# Interface substitutions in a minibinder against a mycobacterial ESAT-6-like protein

The starting design is an 80-residue minibinder that lays two helices along the helical surface of an ESAT-6-like protein from Mycobacterium. All structures and binding effects described here are computed, not measured.

Target: MVVTSAENDAGGRSLQIIPERVDSLAGEIGAATAQFGNALRGVDDEVRNLLGTGWQGTPGSQFHDAFVEWHNGASKVVSGMTELVEALRTAAQSFHNADQPR

Starting design: SPKEKAFKILMNTLKAAKNLILKLAKVDPELGEKRKKDIEENFKKVVKKLGFDEDKDLLETYESFMKSFEKEFEKVKKEN

Structure prediction before any mutation:
């Protein structure tokens, strides 16, 4: 007796296929999330250099405030996407662990 | 100039956000649209606060990027 999703099911509905597809999606979104997070962190030094060497006083303060506001909003997106990736990976593990011998 | 450097710094982060949103939209178009809206609203505030919309070259670069992003986003939604 086969306990699988359809697929034909012969193949397309097995729990292994479903977790592998979920893992692939989590991998793609996870990589893009990391790249976005890295871009945000990677510019911190560039911002400091700009404020320290080229843009000071009121214009520099305005840039700093605008950058912080953008960075905070963008970081919330990164955090939410990180949680999504973790949820997708947990779901994939649950499918593997839910293998039914019956 | 410092304004141009600030614009490049911020646009690079926006480009990374676009890539994430396009990937997300392949899996969950509704969440992709919500995150796109969040990013657009937040970045638009930066554009106005730093006066990028008062420089024709910077505004044109920003608007061209956003038009292309919108086209790419709608294409991804149609392919799902």
């Amino acid at each position: 007796m086969v306990v699988t999703s359809a697929e034909n099911d012969a193949g397309g509905r097995s729990l292994q296929i479903i977790p592998e597809r979920v893992d692939s999606l989590a991998g793609e979104i996870g990589a893009a999330t990391a790249q976005f997070g890295n871009a945000l962190r990677g510019v911190d030094d560039e911002v400091r250099n700009l404020l320290g060497t080229g843009w000071q006083g009121t214009p520099g303060s305005q840039f700093h405030d605008a950058f912080v506001e953008w960075h905070n909003g963008a970081s919330k997106v990164v955090s939410g996407m990180t949680e999504l990736v973790e949820a997708l990976r947990t779901a994939a593990q649950s499918f593997h662990n839910a293998d039914q011998p019956r | 100039s410092p304004k141009e450097k600030a614009f490049k710094i911020l646009m690079n982060t926006l480009k990374a956000a676009k890539n994430l949103i396009l990937k997300l939209a392949k899996v969950d178009p509704e969440l992709g649209e919500k995150r796109k809206k969040d990013i657009e609203e937040n970045f638009k505030k930066v554009v106005k606060k730093l006066g990028f919309d008062e420089d024709k070259d910077l505004l044109e670069t920003y608007e061209s990027f956003m038009k292309s992003f919108e086209k790419e986003f709608e294409k991804v939604k149609k392919e799902n």

The binder's first helix runs from target Trp55 past target Phe36 to target Leu25. Its second helix covers target Trp70 and forms salt bridges with target Glu69. Below, residues belong to the binder unless marked as the target's. Each design is built on the reference, the best design so far, and its substitutions are kept only if predicted binding improves.

## P2Y+T13E

Pro2 rests against target Gly54 and Trp55, while Thr13 contacts target Leu40 and Val43 and hydrogen-bonds to target Trp70. P2Y+T13E is thought to leave the binder less able to bind. Tyr2 shifts to target Leu50. Glu13 keeps threonine's contacts, but may pay for placing a charge among nonpolar groups.

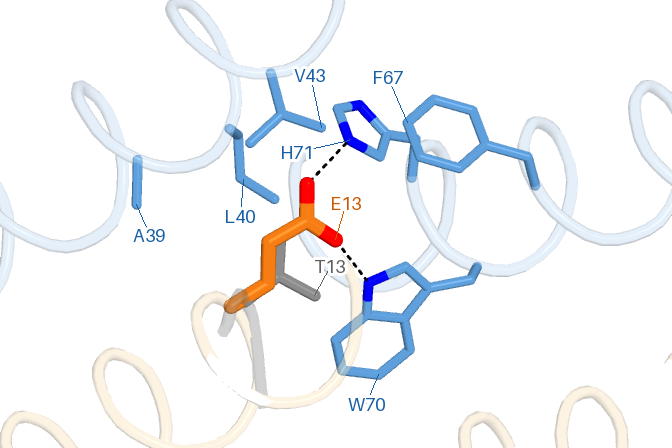
T13E beside target Leu40, Val43 and Trp70, with the old side chain gray, the new one orange and target residues blue. The close-ups each come from a single predicted structure, whose polar contacts are dashed; the text goes by what most predictions agree on, which may be fewer bonds.

## I9N+A17L+L50K

Ile9 contacts target Val43 and Glu46, Ala17 meets target Phe36, and Leu50 meets target Phe63 and Ala66. Carrying I9N+A17L+L50K, the binder is probably much weaker than the reference. No reliable complex emerges, so added polarity at 9 and 50 and crowding at 17 are only possible causes.

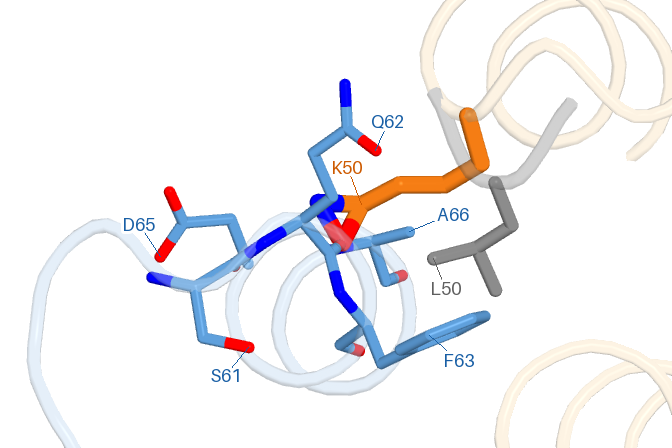
L50K near target Gln62, Phe63 and Ala66.

## V27T+K49V

Val27 lies against target Leu25 and Ile29, while Lys49 touches target Ala66 and pairs with target Glu69. With V27T+K49V, the binder likely ranks far below the reference. Thr27 loses target Ile29, and Val49 cannot form the salt bridge. Both the hydroxyl in a hydrophobic patch and the missing charge may contribute.

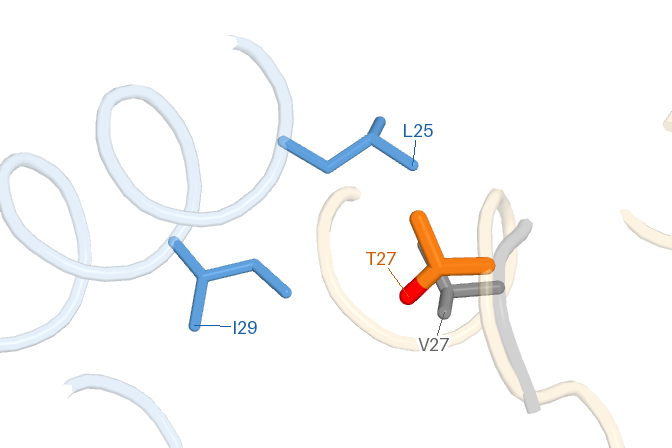
V27T beside target Leu25 and Ile29.

## F43L+V46I

Phe43 and Val46 both contact target Trp70, and Val46 also meets target Ala66. F43L+V46I is predicted to leave the binder far less able to bind. The new residues keep those partners, but Leu20 loses target Phe36 and Lys45 its salt bridge. The fit around target Trp70 may be sensitive even to conservative changes in shape.

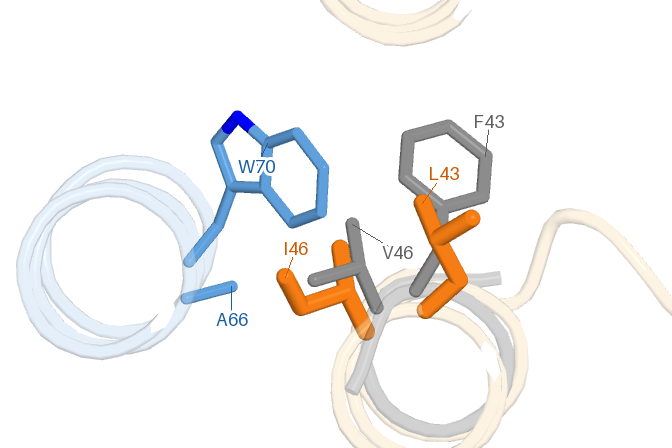
V46I and F43L beside target Ala66 and Trp70.

## A17S+F43G+K45Q

Ala17 faces target Phe36, Phe43 contacts target Trp70, and Lys45 pairs with target Glu69. Carrying A17S+F43G+K45Q, the binder is probably far weaker than the reference. Its placement is uncertain. Glycine removes an aromatic ring and may loosen the helix, though its effect cannot be separated from the others.

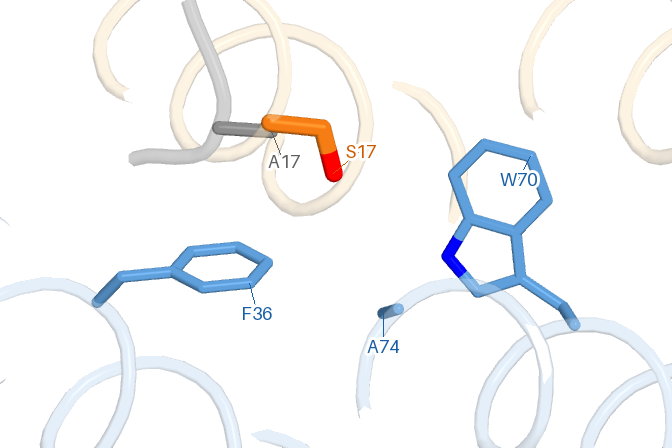
A17S near target Phe36, Trp70 and Ala74.

## L24Y+R35M

Leu24 touches target Met81, and Arg35 lies along target Val77. With L24Y+R35M, the binder likely falls well below the reference. There is no dependable structure to explain this, although tyrosine may be too large for the space leucine fills.

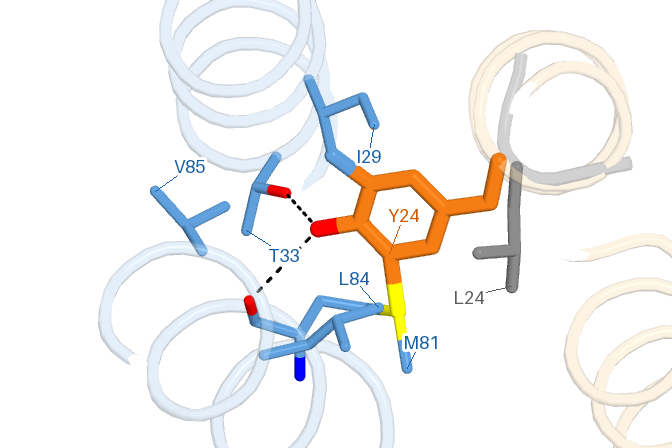
L24Y among target Ile29, Met81 and Leu84.

## A6Q+F43D

Ala6 nestles against target Trp55 and Phe63, and Phe43 against target Trp70. A6Q+F43D is expected to leave the binder much less able to bind. The bound arrangement is unresolved, but both substitutions bring polar groups to aromatic surfaces, which probably compensate poorly for the loss of surrounding water.

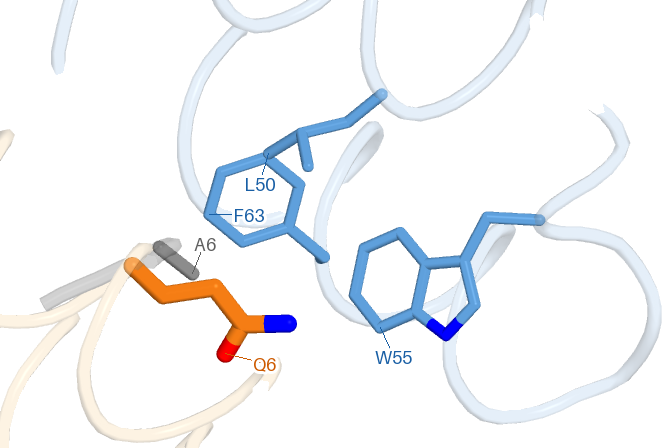
A6Q near target Leu50, Trp55 and Phe63.

## L31I+I39P+K45Q

Leu31 grazes target Leu84, Ile39 contacts target Phe36, Trp70 and Val77, and Lys45 pairs with target Glu69. Carrying L31I+I39P+K45Q, the design probably binds much more weakly than the reference. No clear binding mode appears. Proline is a plausible cause, since it interrupts helical hydrogen bonding at a central interface position.

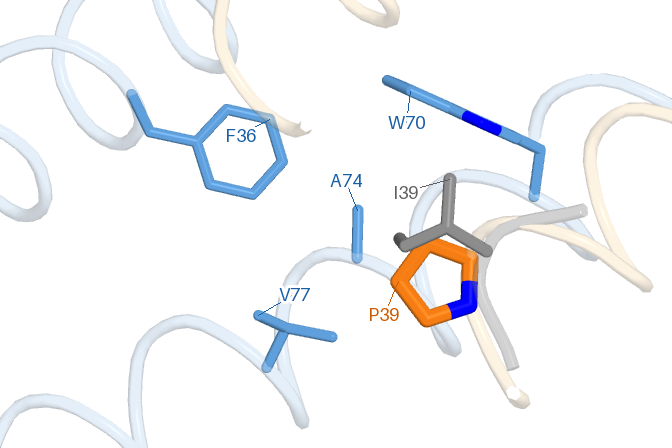
I39P near target Phe36, Trp70 and Val77.

## P2A+A6L+R35L

Pro2 and Ala6 both meet target Trp55, and Arg35 contacts target Val77. With P2A+A6L+R35L, the binder likely ranks far beneath the reference. It cannot be placed with confidence. Leucine may overfill the space at position 6, though the other substitutions could also matter.

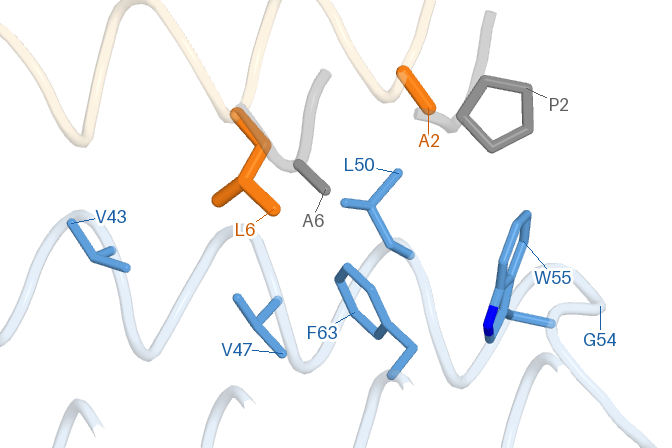
A6L and P2A near target Gly54, Trp55 and Phe63.

## P2L+T13S

Pro2 contacts target Gly54 and Trp55, and Thr13 sits among target Leu40, Val43 and Trp70. P2L+T13S is thought to leave the binder far less able to bind. Leu2 touches target Leu50 and Trp55. Ser13 keeps the hydrogen bond to target Trp70 but loses the nonpolar contacts, suggesting that threonine's methyl group matters.

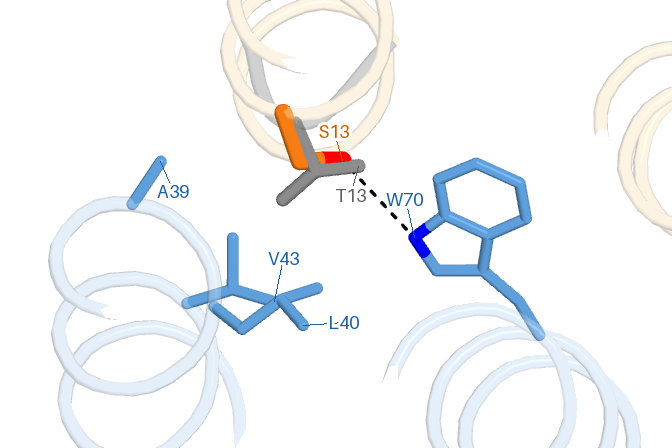
T13S beside target Leu40, Val43 and Trp70.

## A17R+R35E

Ala17 touches target Phe36, and Arg35 touches target Val77. Carrying A17R+R35E, the binder is probably weaker than the reference. Arg17 also reaches target Trp70, while Glu35 only skims target Val77. Thr13 loses its packing against target Trp70 and Ile39 loses target Phe36, so the long arginine may displace its neighbors.

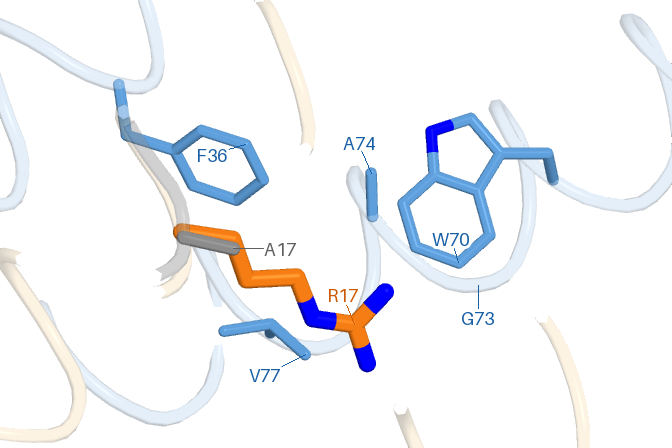
A17R near target Phe36, Trp70 and Val77.

## K3P+L50G

Lys3 only brushes target Trp55, while Leu50 rests on target Phe63 and Ala66. With K3P+L50G, the binder likely ranks above the reference, and this design becomes the new reference. Pro3 settles against target Trp55. Gly50 makes little contact, but Phe52 in the following loop now reaches target Phe63. The gain may come from the proline ring, from the room glycine gives Phe52, or from both.

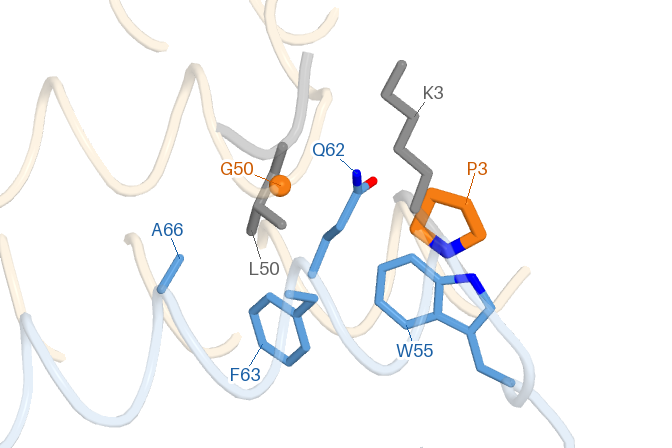
L50G and K3P near target Trp55, Phe63 and Ala66.

## P3M+A6Q+N19I

Pro3 and Ala6 contact target Trp55, and Asn19 hydrogen-bonds to target Gln35. P3M+A6Q+N19I is predicted to leave the binder far less able to bind. Met3 finds no stable partner, Gln6 keeps only target Phe63, and Ile19 loses the hydrogen bond. Reduced contact with target Trp55 probably contributes to the drop.

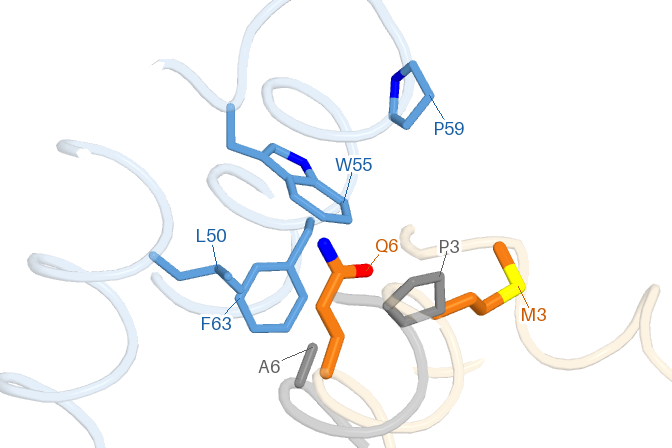
A6Q and P3M near target Trp55, Pro59 and Phe63.

## P2E+K23F

In the reference, Pro2 meets target Leu50 and Trp55, and Lys23 meets target Glu28 and Ala32. Carrying P2E+K23F, the binder is probably weaker. Glu2 retains proline's partners, whereas Phe23 loses target Glu28. The cost may lie in adding charge at a nonpolar site while removing it beside an acidic one.

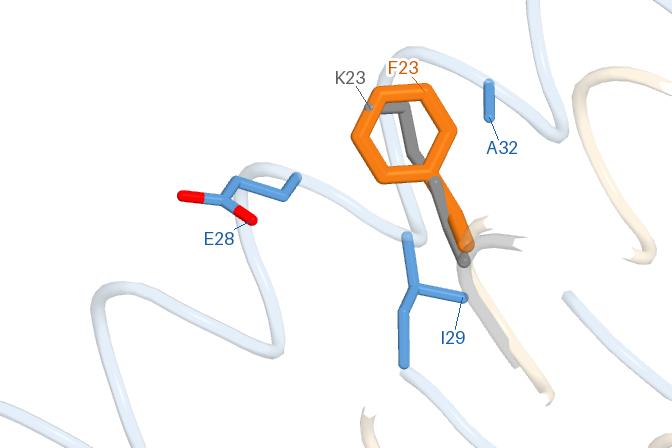
K23F beside target Glu28, Ile29 and Ala32.

## L10Q+V27W+L31W

Leu10 contacts target Phe63 and Phe67, Val27 contacts target Leu25 and Ile29, and Leu31 grazes target Leu84. With L10Q+V27W+L31W, the binder likely ranks below the reference. Both tryptophans reach target Leu25 and Trp27 hydrogen-bonds to target Glu28, but Leu20 loses target Thr33 and Met81. The large rings may disturb nearby packing, and Gln10 puts a polar group against the same aromatic partners.

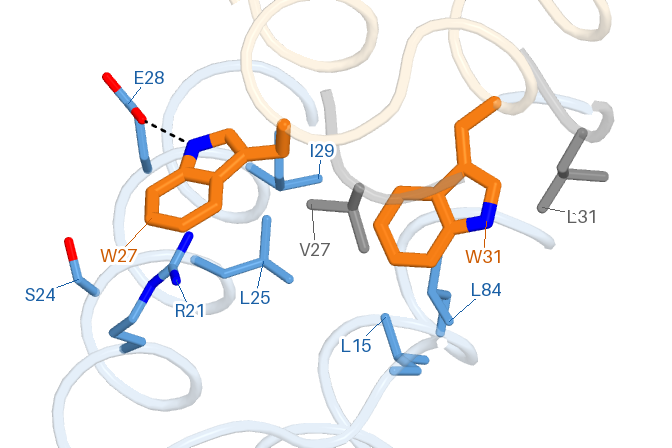
V27W and L31W near target Ser24, Leu25 and Glu28.

## L24I+K26E+F52W

Leu24 touches target Met81, Phe52 touches target Phe63, and Lys26 has no consistent partner. L24I+K26E+F52W is expected to leave the binder less able to bind. Ile24 and Trp52 keep those contacts, but Glu26 lies close to target Glu28. Repulsion between the acids is a plausible cause, and Leu20 also loses target Met81.

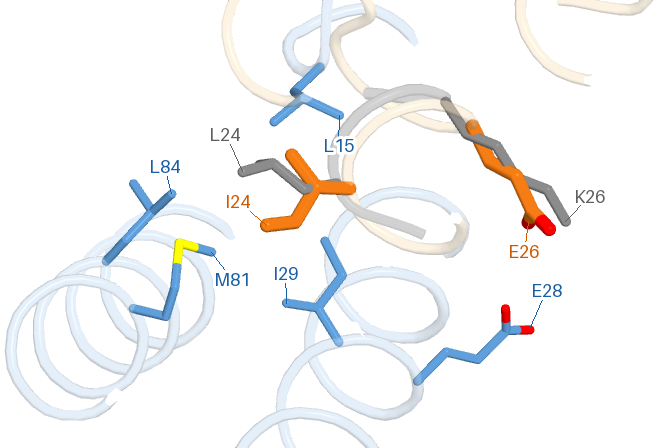
L24I and K26E near target Glu28, Ile29 and Met81.

## F43R+K49I

Phe43 lies against target Trp70, while Lys49 contacts target Ala66 and Glu69. Carrying F43R+K49I, the binder is probably much weaker than the reference. Arg43 scarcely reaches target Trp70, and Ile49 keeps target Ala66 without the salt bridge. Either loss could matter, consistent with earlier designs that alter these positions.

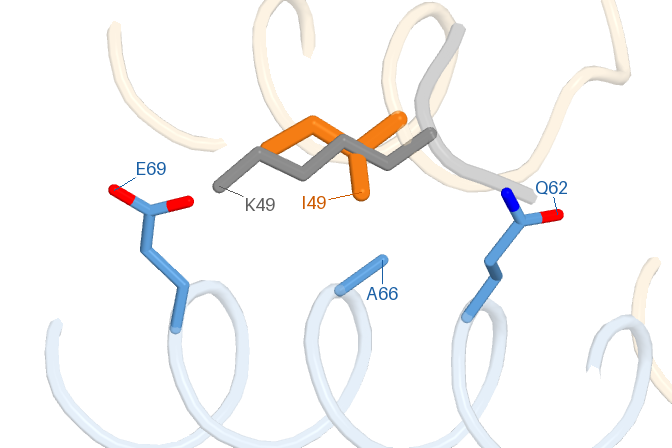
K49I near target Gln62, Ala66 and Glu69.

## N42A+F43M

Asn42 and Phe43 both border target Trp70. With N42A+F43M, the binder likely ranks far below the reference. Both replacements still touch that tryptophan, but it loses its hydrogen bond with Thr13 and its contact with Ile39. The Phe43 ring may help organize this cluster.

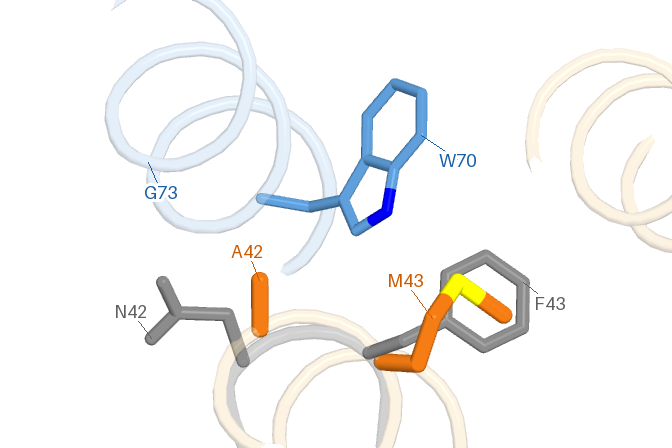
N42A and F43M beside target Trp70 and Gly73.

## N12K+V27L+N42E

Asn12 has no lasting target contact, Val27 meets target Leu25 and Ile29, and Asn42 meets target Trp70. N12K+V27L+N42E is thought to leave the binder better able to bind, and the design becomes the reference. Lys12 forms a salt bridge with target Glu46, Leu27 extends valine's contacts to target Leu88, and Glu42 stays against target Trp70. Elsewhere, Asn80 gains a hydrogen bond to target Arg21. The charge pair and fuller hydrophobic packing may both help, but no substitution is isolated.

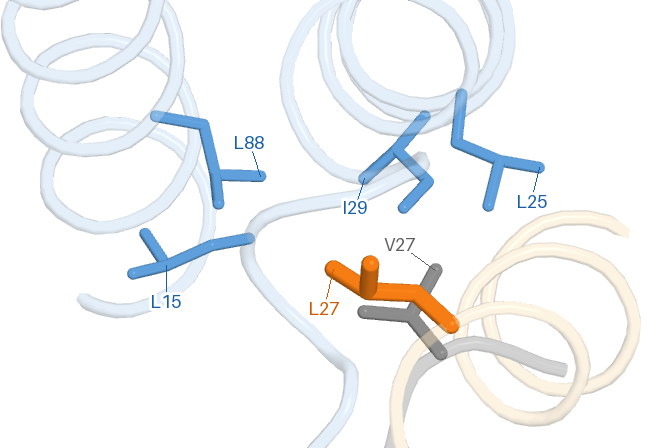
V27L among target Leu25, Ile29 and Leu88.

## K3P+N12K+V27L+N42E+L50G

The best design combines these five substitutions and is predicted to bind far better than the starting design, with a confidently modelled interface.

Final design: SPPEKAFKILMKTLKAAKNLILKLAKLDPELGEKRKKDIEEEFKKVVKKGGFDEDKDLLETYESFMKSFEKEFEKVKKEN

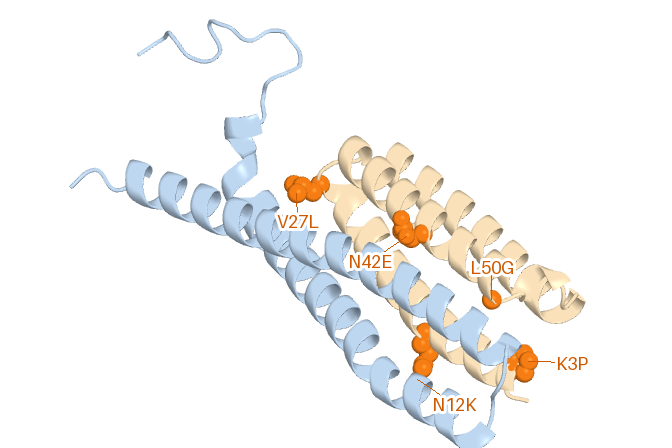
The final complex, with the target pale blue, the binder pale orange and side chains that differ from the start as orange spheres.

The predictions favor a closely fitted, mostly nonpolar core around target Trp70 and Phe36. Thr13 supplies both a hydroxyl and a methyl group, Ala17 stays small, Ile39 and Val46 are branched and hydrophobic, and Phe43 is aromatic. Every design replacing Phe43 is predicted to fare far worse, although substitutions always come in groups and individual roles remain inferences.

At one end, target Trp55 and Phe63 appear to suit compact Pro3 and Ala6, with Gly50 leaving room for Phe52. At the other, target Leu25, Ile29 and Leu88 suit a medium-sized aliphatic residue such as Leu27. Along the edges, the predictions favor lysines at 12, 26 and 49, facing target Glu46, Glu28 and Glu69 respectively. They disfavor larger residues at 6 and 17, new charges in the core, proline at 39 within the second helix, and an acid beside target Glu28.